The target was a recombinase zinc beta ribbon domain-containing protein from metagenomes.

Target sequence: MICPYCKKEAKWIQNKAIYGRNYGKSYMCYYCKVCDAYVGCHNNTREPLGTMANKELRDLRKQAHSIIDPLWKSGQMRRNEVYNMLKKKFGKVIHIGESDVELCNLIIKELV

Starting antibody Fv, numbered sequentially along each chain: VH: EVQLQQSGPELVKPGASVKMSCKASGYRFKLFFMHWVKQKPGQGLEWIGYIFPLFGNTKYNEKFKGKATLTSDKSSSTAYMELSSLTSEDSAVYYCARLSNDSYWGQGTLVTVSA VL: DIVMTQSPATLSVTPGDRVSLSCRASQSIGNKLHWYRQKSHESPRLLIKYASTRMSGIPSRFSGSGSGSDFTLSINSVEPEDVGVYYCQNHDGSSITFGSGTKLEIK

Structure prediction before any mutation:
Amino acid sequence: MICPYCKKEAKWIQNKAIYGRNYGKSYMCYYCKVCDAYVGCHNNTREPLGTMANKELRDLRKQAHSIIDPLWKSGQMRRNEVYNMLKKKFGKVIHIGESDVELCNLIIKELV
Amino acid sequence: EVQLQQSGPELVKPGASVKMSCKASGYRFKLFFMHWVKQKPGQGLEWIGYIFPLFGNTKYNEKFKGKATLTSDKSSSTAYMELSSLTSEDSAVYYCARLSNDSYWGQGTLVTVSA
Amino acid sequence: DIVMTQSPATLSVTPGDRVSLSCRASQSIGNKLHWYRQKSHESPRLLIKYASTRMSGIPSRFSGSGSGSDFTLSINSVEPEDVGVYYCQNHDGSSITFGSGTKLEIK
């Protein structure tokens, strides 16, 4: 996997290299130390959960999740209903783990 | 503290329309569905529909399509229900409610349809 | 459309009795069943969510059980303050259906 910031190959490593200890059941990730960019993987496989993100983008994606996730975690509606409404609003399927800075900021602005 | 404050009782004539309100406080109004529920005297609870203020979309129980219209005003955190072409069958208490893992209900609006 | 059927329609009891209120869904709803009580001239109050989870402030004499299509609300020693109408509710995503209600009264 190529780091989108420096265009060099990212390392496939355990997230203990980032956090000091392995965090979560799925602890394998792609990491670029120079850019401080990473993305987790499915079930400790080489399949990434989304795109690599530096700290700025990771913080924005966390903020988007903190706003969107309660819409379905509150029990008022199903997760797919939330994402269908987001698709209608933004004209495309929304995957937060693949969203860039501009899209994350737009989502946050519209929902705050 | 979450609160839903409904408008006062309405005495109306058959054939008229009535519009009632539900003002929300204590939470981010636009992010939660507002449900409406009918209860005729001595009878059970009947779901009318919801509005999601964030996008303005609605869903109605088929029984209330053409009878009830749900709207909202995000700037005042207020949901509205209008009932049209009133008959004696519309005489009831009408509740607004935020229904999720926690449940919050307004105090109800009594509508009496009388000639 | 899901139909929620409650029985009995009315239940007349003596304080201290153990009672069970039944709710049946027309199809499986998993655990997406909630119990409300409505006292005279009051708004409904949520007692039990997700079939068996008692809400904060609800006395331990209230319990819920069941899954799929058959659900029970139990009161192990009825008190006079428990008088009211009990409704089950299915809430799955944005869809909501109420049961017909069971009126609990004291002889």

All structures and outcomes below were computed by a predictive model, and none was confirmed by experiment.

## Variant 1: heavy L99H, light G93N

Heavy L99 in CDR-H3 only grazed target Q76, and light G93 in CDR-L3 lay loosely against target Q76, M77, R78 and E81. The variant ranked worse than the starting design, which remained the reference. Neither new side chain made a firm contact, and heavy S100 and light H91 lost their hold on target Q76. The replacements may have disturbed the surrounding loops.

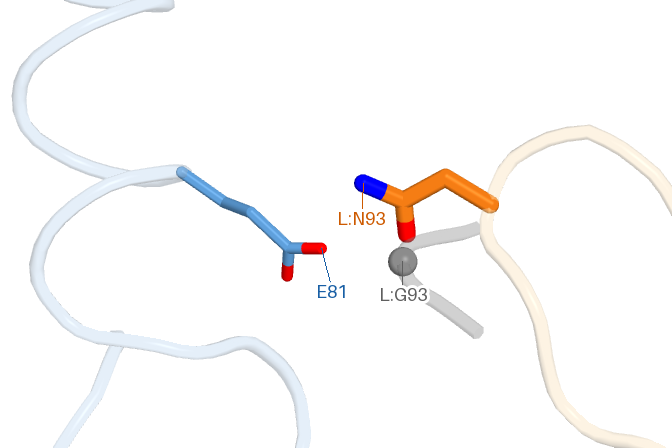
Light G93N near target E81, with the old binder laid onto the new pose, the old side chain in gray, the new in orange and the target in blue. Throughout, dashed lines are the polar contacts of just the one model drawn; a bond that most other predictions lack is treated as absent in the text.

## Variant 2: heavy L31F, light G93D and S94L

Heavy L31 in CDR-H1 rested against target L71, while light S94, next to the loosely engaged G93, hydrogen-bonded through its backbone to target E81. The changes were predicted to impair binding. Heavy F31 added target I67 and light L94 reached target M77, but the E81 bond disappeared. Light D93 also placed a negative charge beside that glutamate, a plausible source of repulsion.

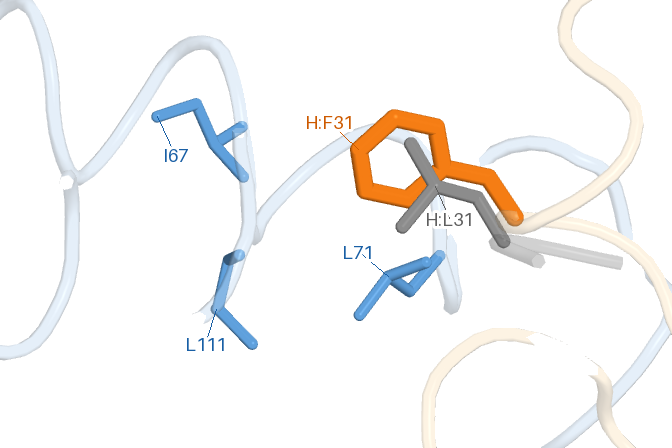
Heavy L31F with target I67, L71 and L111.

## Variant 3: light G93E and S94L

The same two light residues facing target E81 were changed, this time with the heavy chain intact. The modelled interface deteriorated. Light E93 brought like charges together, and light L94 again traded the bond to target E81 for contact with M77. The light changes were thus harmful without heavy L31F, although their separate effects remained unresolved.

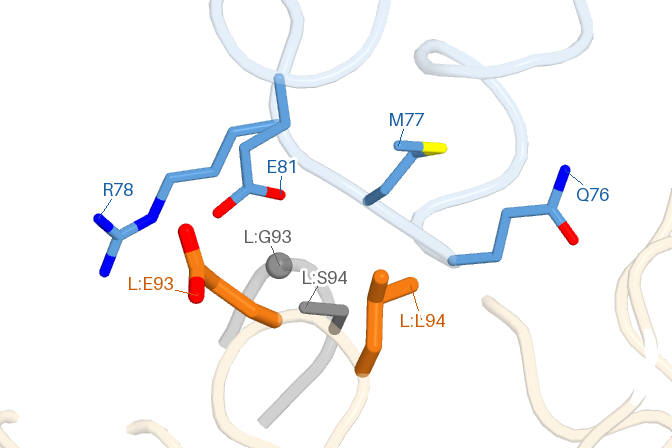
Light G93E and S94L with target Q76, M77, R78 and E81.

## Variant 4: heavy F55Y and L99V

Heavy F55 in CDR-H2 lay against target M85, K89 and L111, whereas heavy L99 was marginal to the interface. This variant was inferior by the score. Heavy Y55 lost target L111, heavy V99 made no stable contact, and neighbouring residues released target Q76. The added hydroxyl may have suited the largely nonpolar patch poorly, or valine may have given CDR-H3 less support.

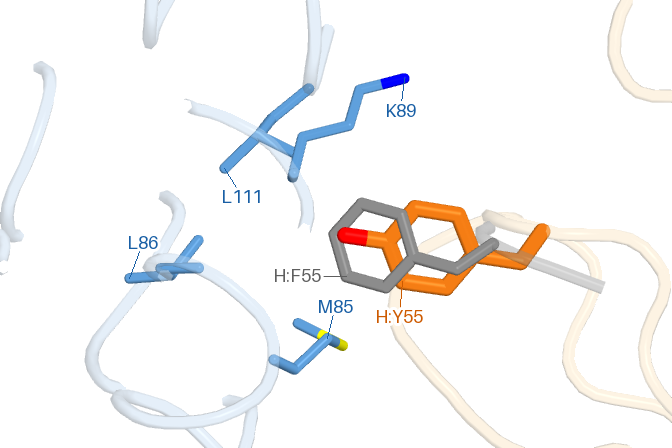
Heavy F55Y with target M85, L86, K89 and L111.

## Variant 5: heavy F55W and N101Y

Heavy F55 covered the patch around target M85, and heavy N101 in CDR-H3 hydrogen-bonded to the backbone of target K73 and S74. The variant ranked about level with the reference and was not kept. Heavy W55 exchanged target L111 for a hydrogen bond to E110, while heavy Y101 retained the backbone bond and packing with target S74. Gains and losses may have cancelled. Light H91 again released target Q76, so that loss alone did not dictate a worse rank.

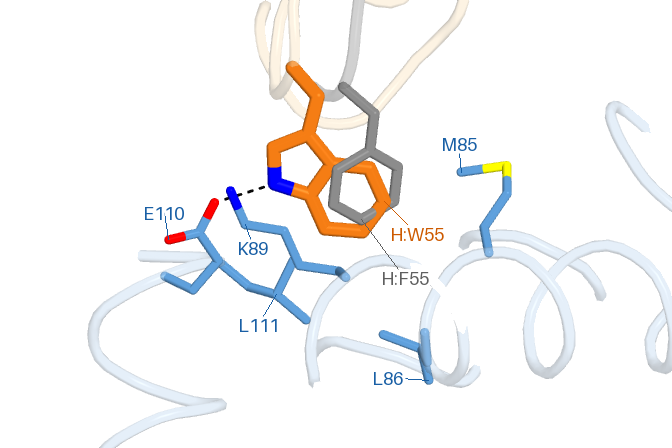
Heavy F55W with target M85, K89, E110 and L111.

## Variant 6: heavy R28L and L99Y

Heavy R28 in CDR-H1 only brushed target V112, as heavy L99 did target Q76. The modelled interface deteriorated sharply. Neither replacement gained a firm contact, and heavy S100 and light H91 disengaged from target Q76. The contacts did not explain the size of the decline.

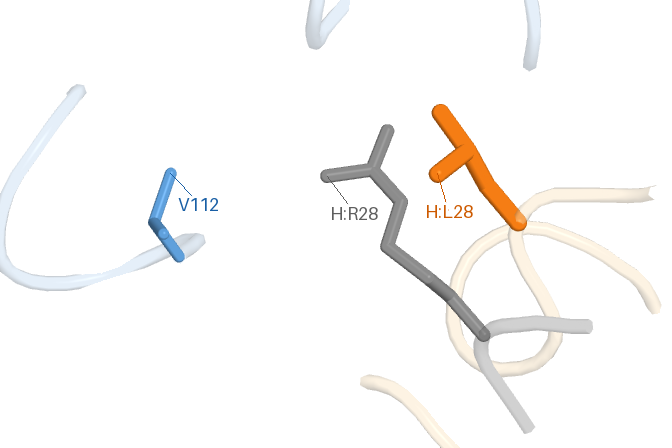
Heavy R28L with target V112.

## Variant 7: heavy F33L and N101Y, light D92Y

Heavy F33 touched target M77 and bonded through its backbone to Q76, heavy N101 held target K73 and S74, and light D92 formed a salt bridge with target R78. The combination was superior by the score and became the reference.

Heavy L33 added packing against target Q76, and heavy F52 now reached target M77, perhaps using room left by the smaller side chain. Light Y92 both hydrogen-bonded to and lay against target R78, a pairing that suits tyrosine and arginine. Heavy Y101 stayed on target S74. No single change could be credited.

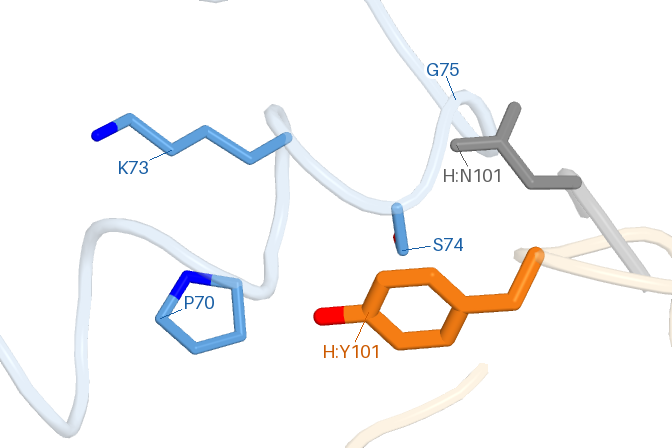
Heavy N101Y with target P70, K73, S74 and G75.

## Variant 8: heavy L54I and S100N

In the new reference, heavy L54 contacted target L111 and heavy S100 contacted target S74. Predicted binding was essentially unchanged, and the reference stood. Heavy I54 added target L71, and heavy N100 bonded to the backbone of target S74. These gains may have been offset as heavy K30 left target V112 and heavy L33 left target M77.

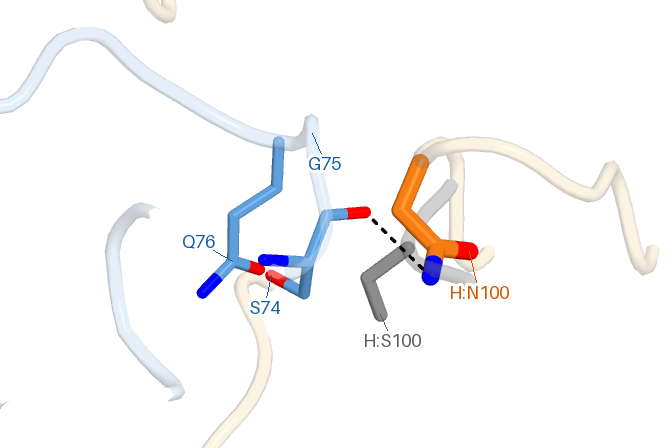
Heavy S100N with target S74, G75 and Q76.

## Variant 9: light Y50S, H91S and G93T

Light Y50 in CDR-L2 skimmed target S74 and G75, light H91 rested on target Q76, and light G93 made only glancing contacts. The variant was equivalent by the score and was not adopted. None of the new residues engaged firmly, although light Y92 gained a backbone bond to target R78. These positions appeared to tolerate this set of small, uncharged side chains.

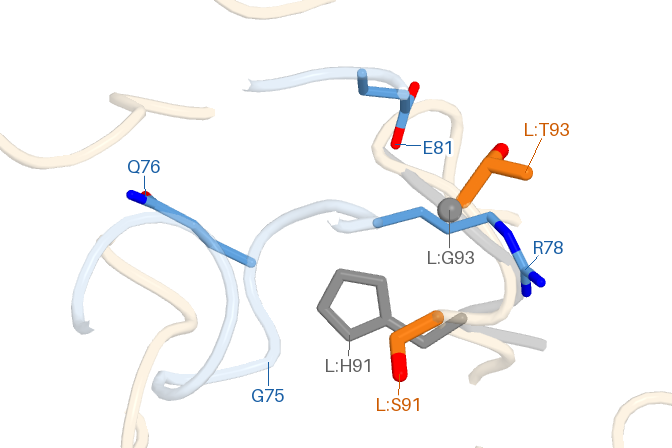
Light G93T and H91S with target G75, Q76, R78 and E81.

## Variant 10: heavy Y101Q, light Y50I and G93R

Heavy Y101 sat against target S74, while light Y50 and G93 were only weakly engaged. Together the changes ranked worse. Heavy Q101 kept the S74 contacts and added a bond to target K73, but light R93 brought a positive charge against target R78. Light Y92 lost its packing there, and light S94 lost its backbone bond to target E81, suggesting repulsion or crowding around CDR-L3.

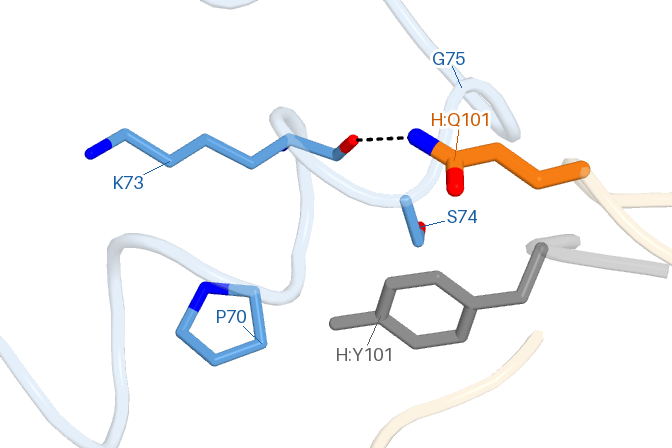
Heavy Y101Q with target P70, K73, S74 and G75.

## Variant 11: heavy L31F and F55T, light S94N

Heavy L31 touched target L71, heavy F55 spanned target M85, K89 and L111, and light S94 bonded to target E81 through both backbone and side chain. The changes were predicted to impair binding severely. Although heavy F31 reached further, to target I67 and L111, heavy T55 kept only target M85, and light N94 lost the E81 bonds. Losing both the aromatic cover and the polar anchor probably outweighed the gain.

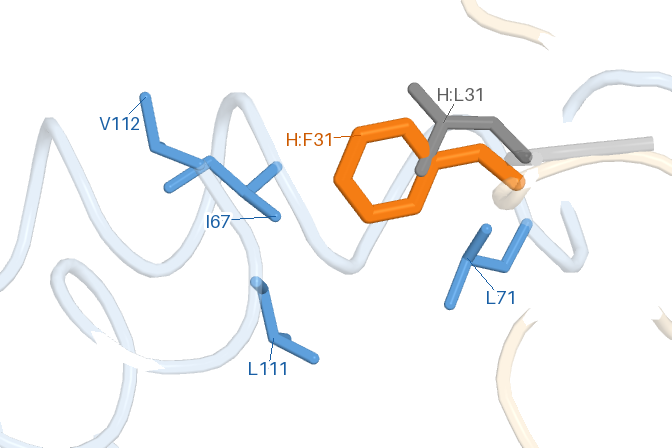
Heavy L31F with target I67, L71, L111 and V112.

## Variant 12: heavy L31H and S100A

Heavy L31 lay against target L71 with its backbone bonded to Q76, and heavy S100 touched target S74. The modelled interface improved, and both changes were carried into the reference.

Heavy H31 kept the Q76 bond and hydrogen-bonded to the backbone of target L111, a partner that heavy K30 gave up. Heavy A100 settled against target Q76, and heavy F55 extended to target L86. Histidine can satisfy a backbone polar group as leucine cannot, and alanine may have allowed a closer fit, but neither was tested alone.

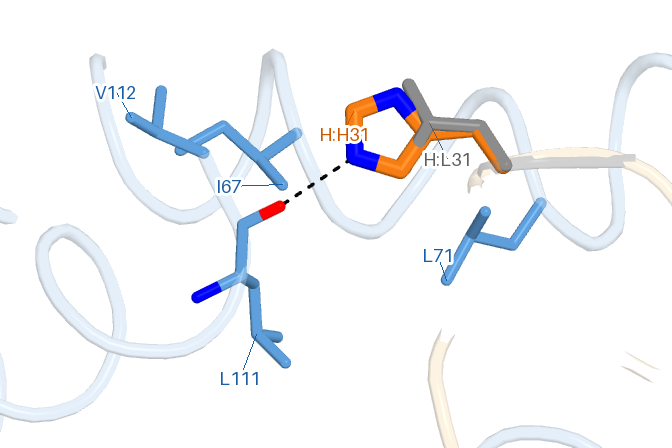
Heavy L31H with target I67, L71, L111 and V112.

## Variant 13: heavy L54I, light Y50N and S94R

Heavy L54 contacted target L71 and L111, light Y50 grazed target G75, and light S94 touched target M77 while bonding to E81. The result was inferior to the updated reference by the score. Heavy I54 kept its partners, but light R94 merely lay against target E81, forming no salt bridge despite the opposite charge. Bonds to target S74 and Q76 also vanished, so arginine may have been too large for the serine site.

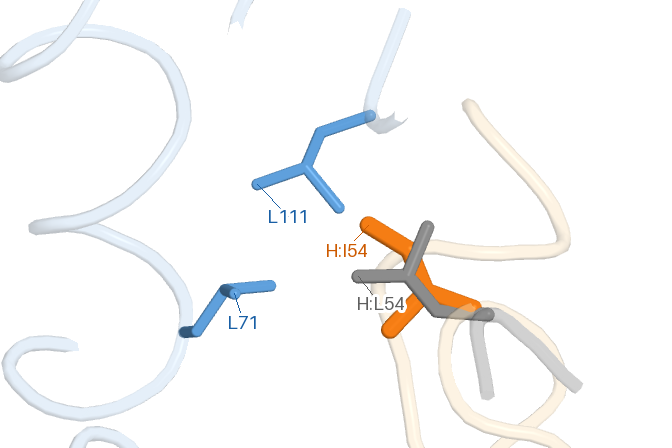
Heavy L54I with target L71 and L111.

## Variant 14: heavy L99K and A100F, light G93P

Heavy A100 rested on target Q76, which heavy L99 and light G93 only brushed. This variant ranked far worse. Light P93 met target R78, but heavy F100 found no stable partner, and heavy Y101 and light H91 lost their bonds to the backbone of target S74 and Q76. Added bulk and charge in CDR-H3, or proline rigidity in CDR-L3, may have displaced these loops.

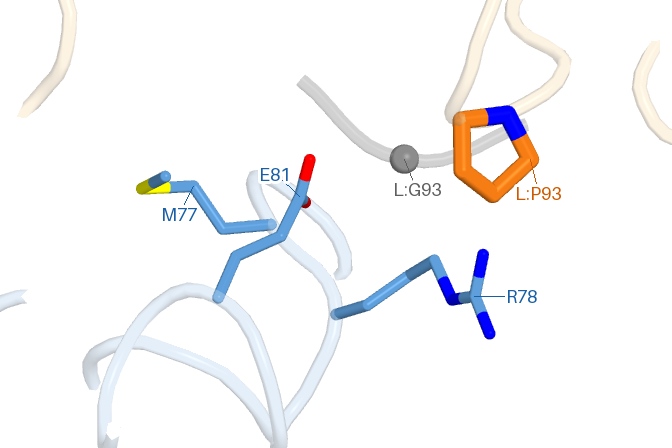
Light G93P with target M77, R78 and E81.

## Variant 15: heavy F55I, light H91N

Heavy F55 covered target M85, L86, K89 and L111, and light H91 bonded to the backbone of target Q76. The pair was predicted to impair binding. Heavy I55 lost target L86 and L111, while light N91 shifted its bond to target G75. The reduced coverage suggested that this patch needed the reach of a ring as well as hydrophobicity.

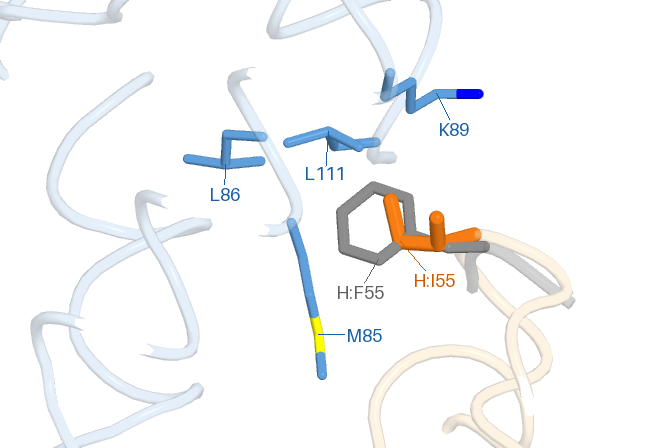
Heavy F55I with target M85, L86, K89 and L111.

## Variant 16: heavy F55Q and A100V, light S94T

Heavy F55 occupied the patch around target M85, heavy A100 met target Q76, and light S94 engaged target M77 and E81. The variant was far inferior by the score. It could not be placed reliably on the target, so no contacts were available to explain the decline.

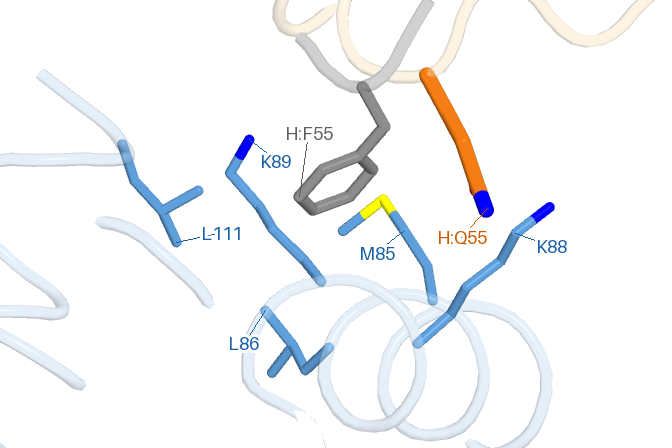
Heavy F55Q with target M85, L86, K88, K89 and L111.

## The final design and the target's preferences

Variant 12 was the best design overall. It carried heavy L31H, F33L, S100A and N101Y with light D92Y, ranked far better than the start, and had a confidently predicted interface.

Final sequences: VH: EVQLQQSGPELVKPGASVKMSCKASGYRFKHFLMHWVKQKPGQGLEWIGYIFPLFGNTKYNEKFKGKATLTSDKSSSTAYMELSSLTSEDSAVYYCARLAYDSYWGQGTLVTVSA VL: DIVMTQSPATLSVTPGDRVSLSCRASQSIGNKLHWYRQKSHESPRLLIKYASTRMSGIPSRFSGSGSGSDFTLSINSVEPEDVGVYYCQNHYGSSITFGSGTKLEIK

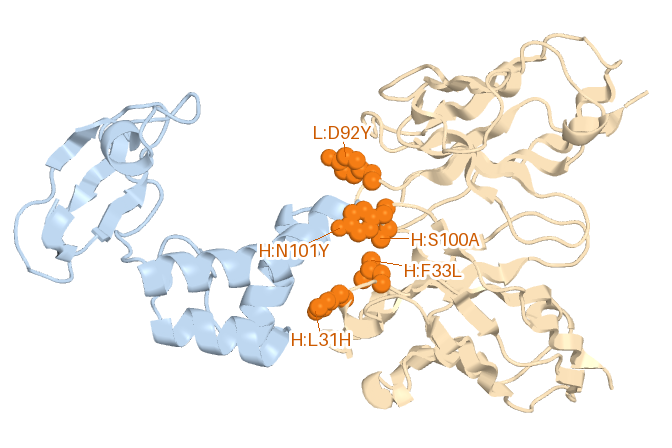
The final complex, with the target in pale blue, the binder in pale orange and the side chains that differ from the start as orange spheres.

The predictions favored a nonpolar CDR-H2, with heavy F52, L54 and F55 covering target L71, M77, M85, L86, K89 and L111. At heavy 55, only tryptophan replaced phenylalanine in a variant that held its rank. Around the target's S74 to R78 segment, they favored heavy H31, L33, A100 and Y101 with light H91 and Y92, combining backbone hydrogen bonds with close packing. Light 94 was best left as a small serine bonded to target E81.

The predictions disfavored charged residues at light 93, near both target R78 and E81, and nonaromatic residues at heavy 55. Variants with phenylalanine or valine at heavy 100 ranked far worse, and every variant replacing light S94 or heavy L99 ranked lower, even though that leucine scarcely met the target. Because all changes were made in combination, these preferences for individual positions remained inferences.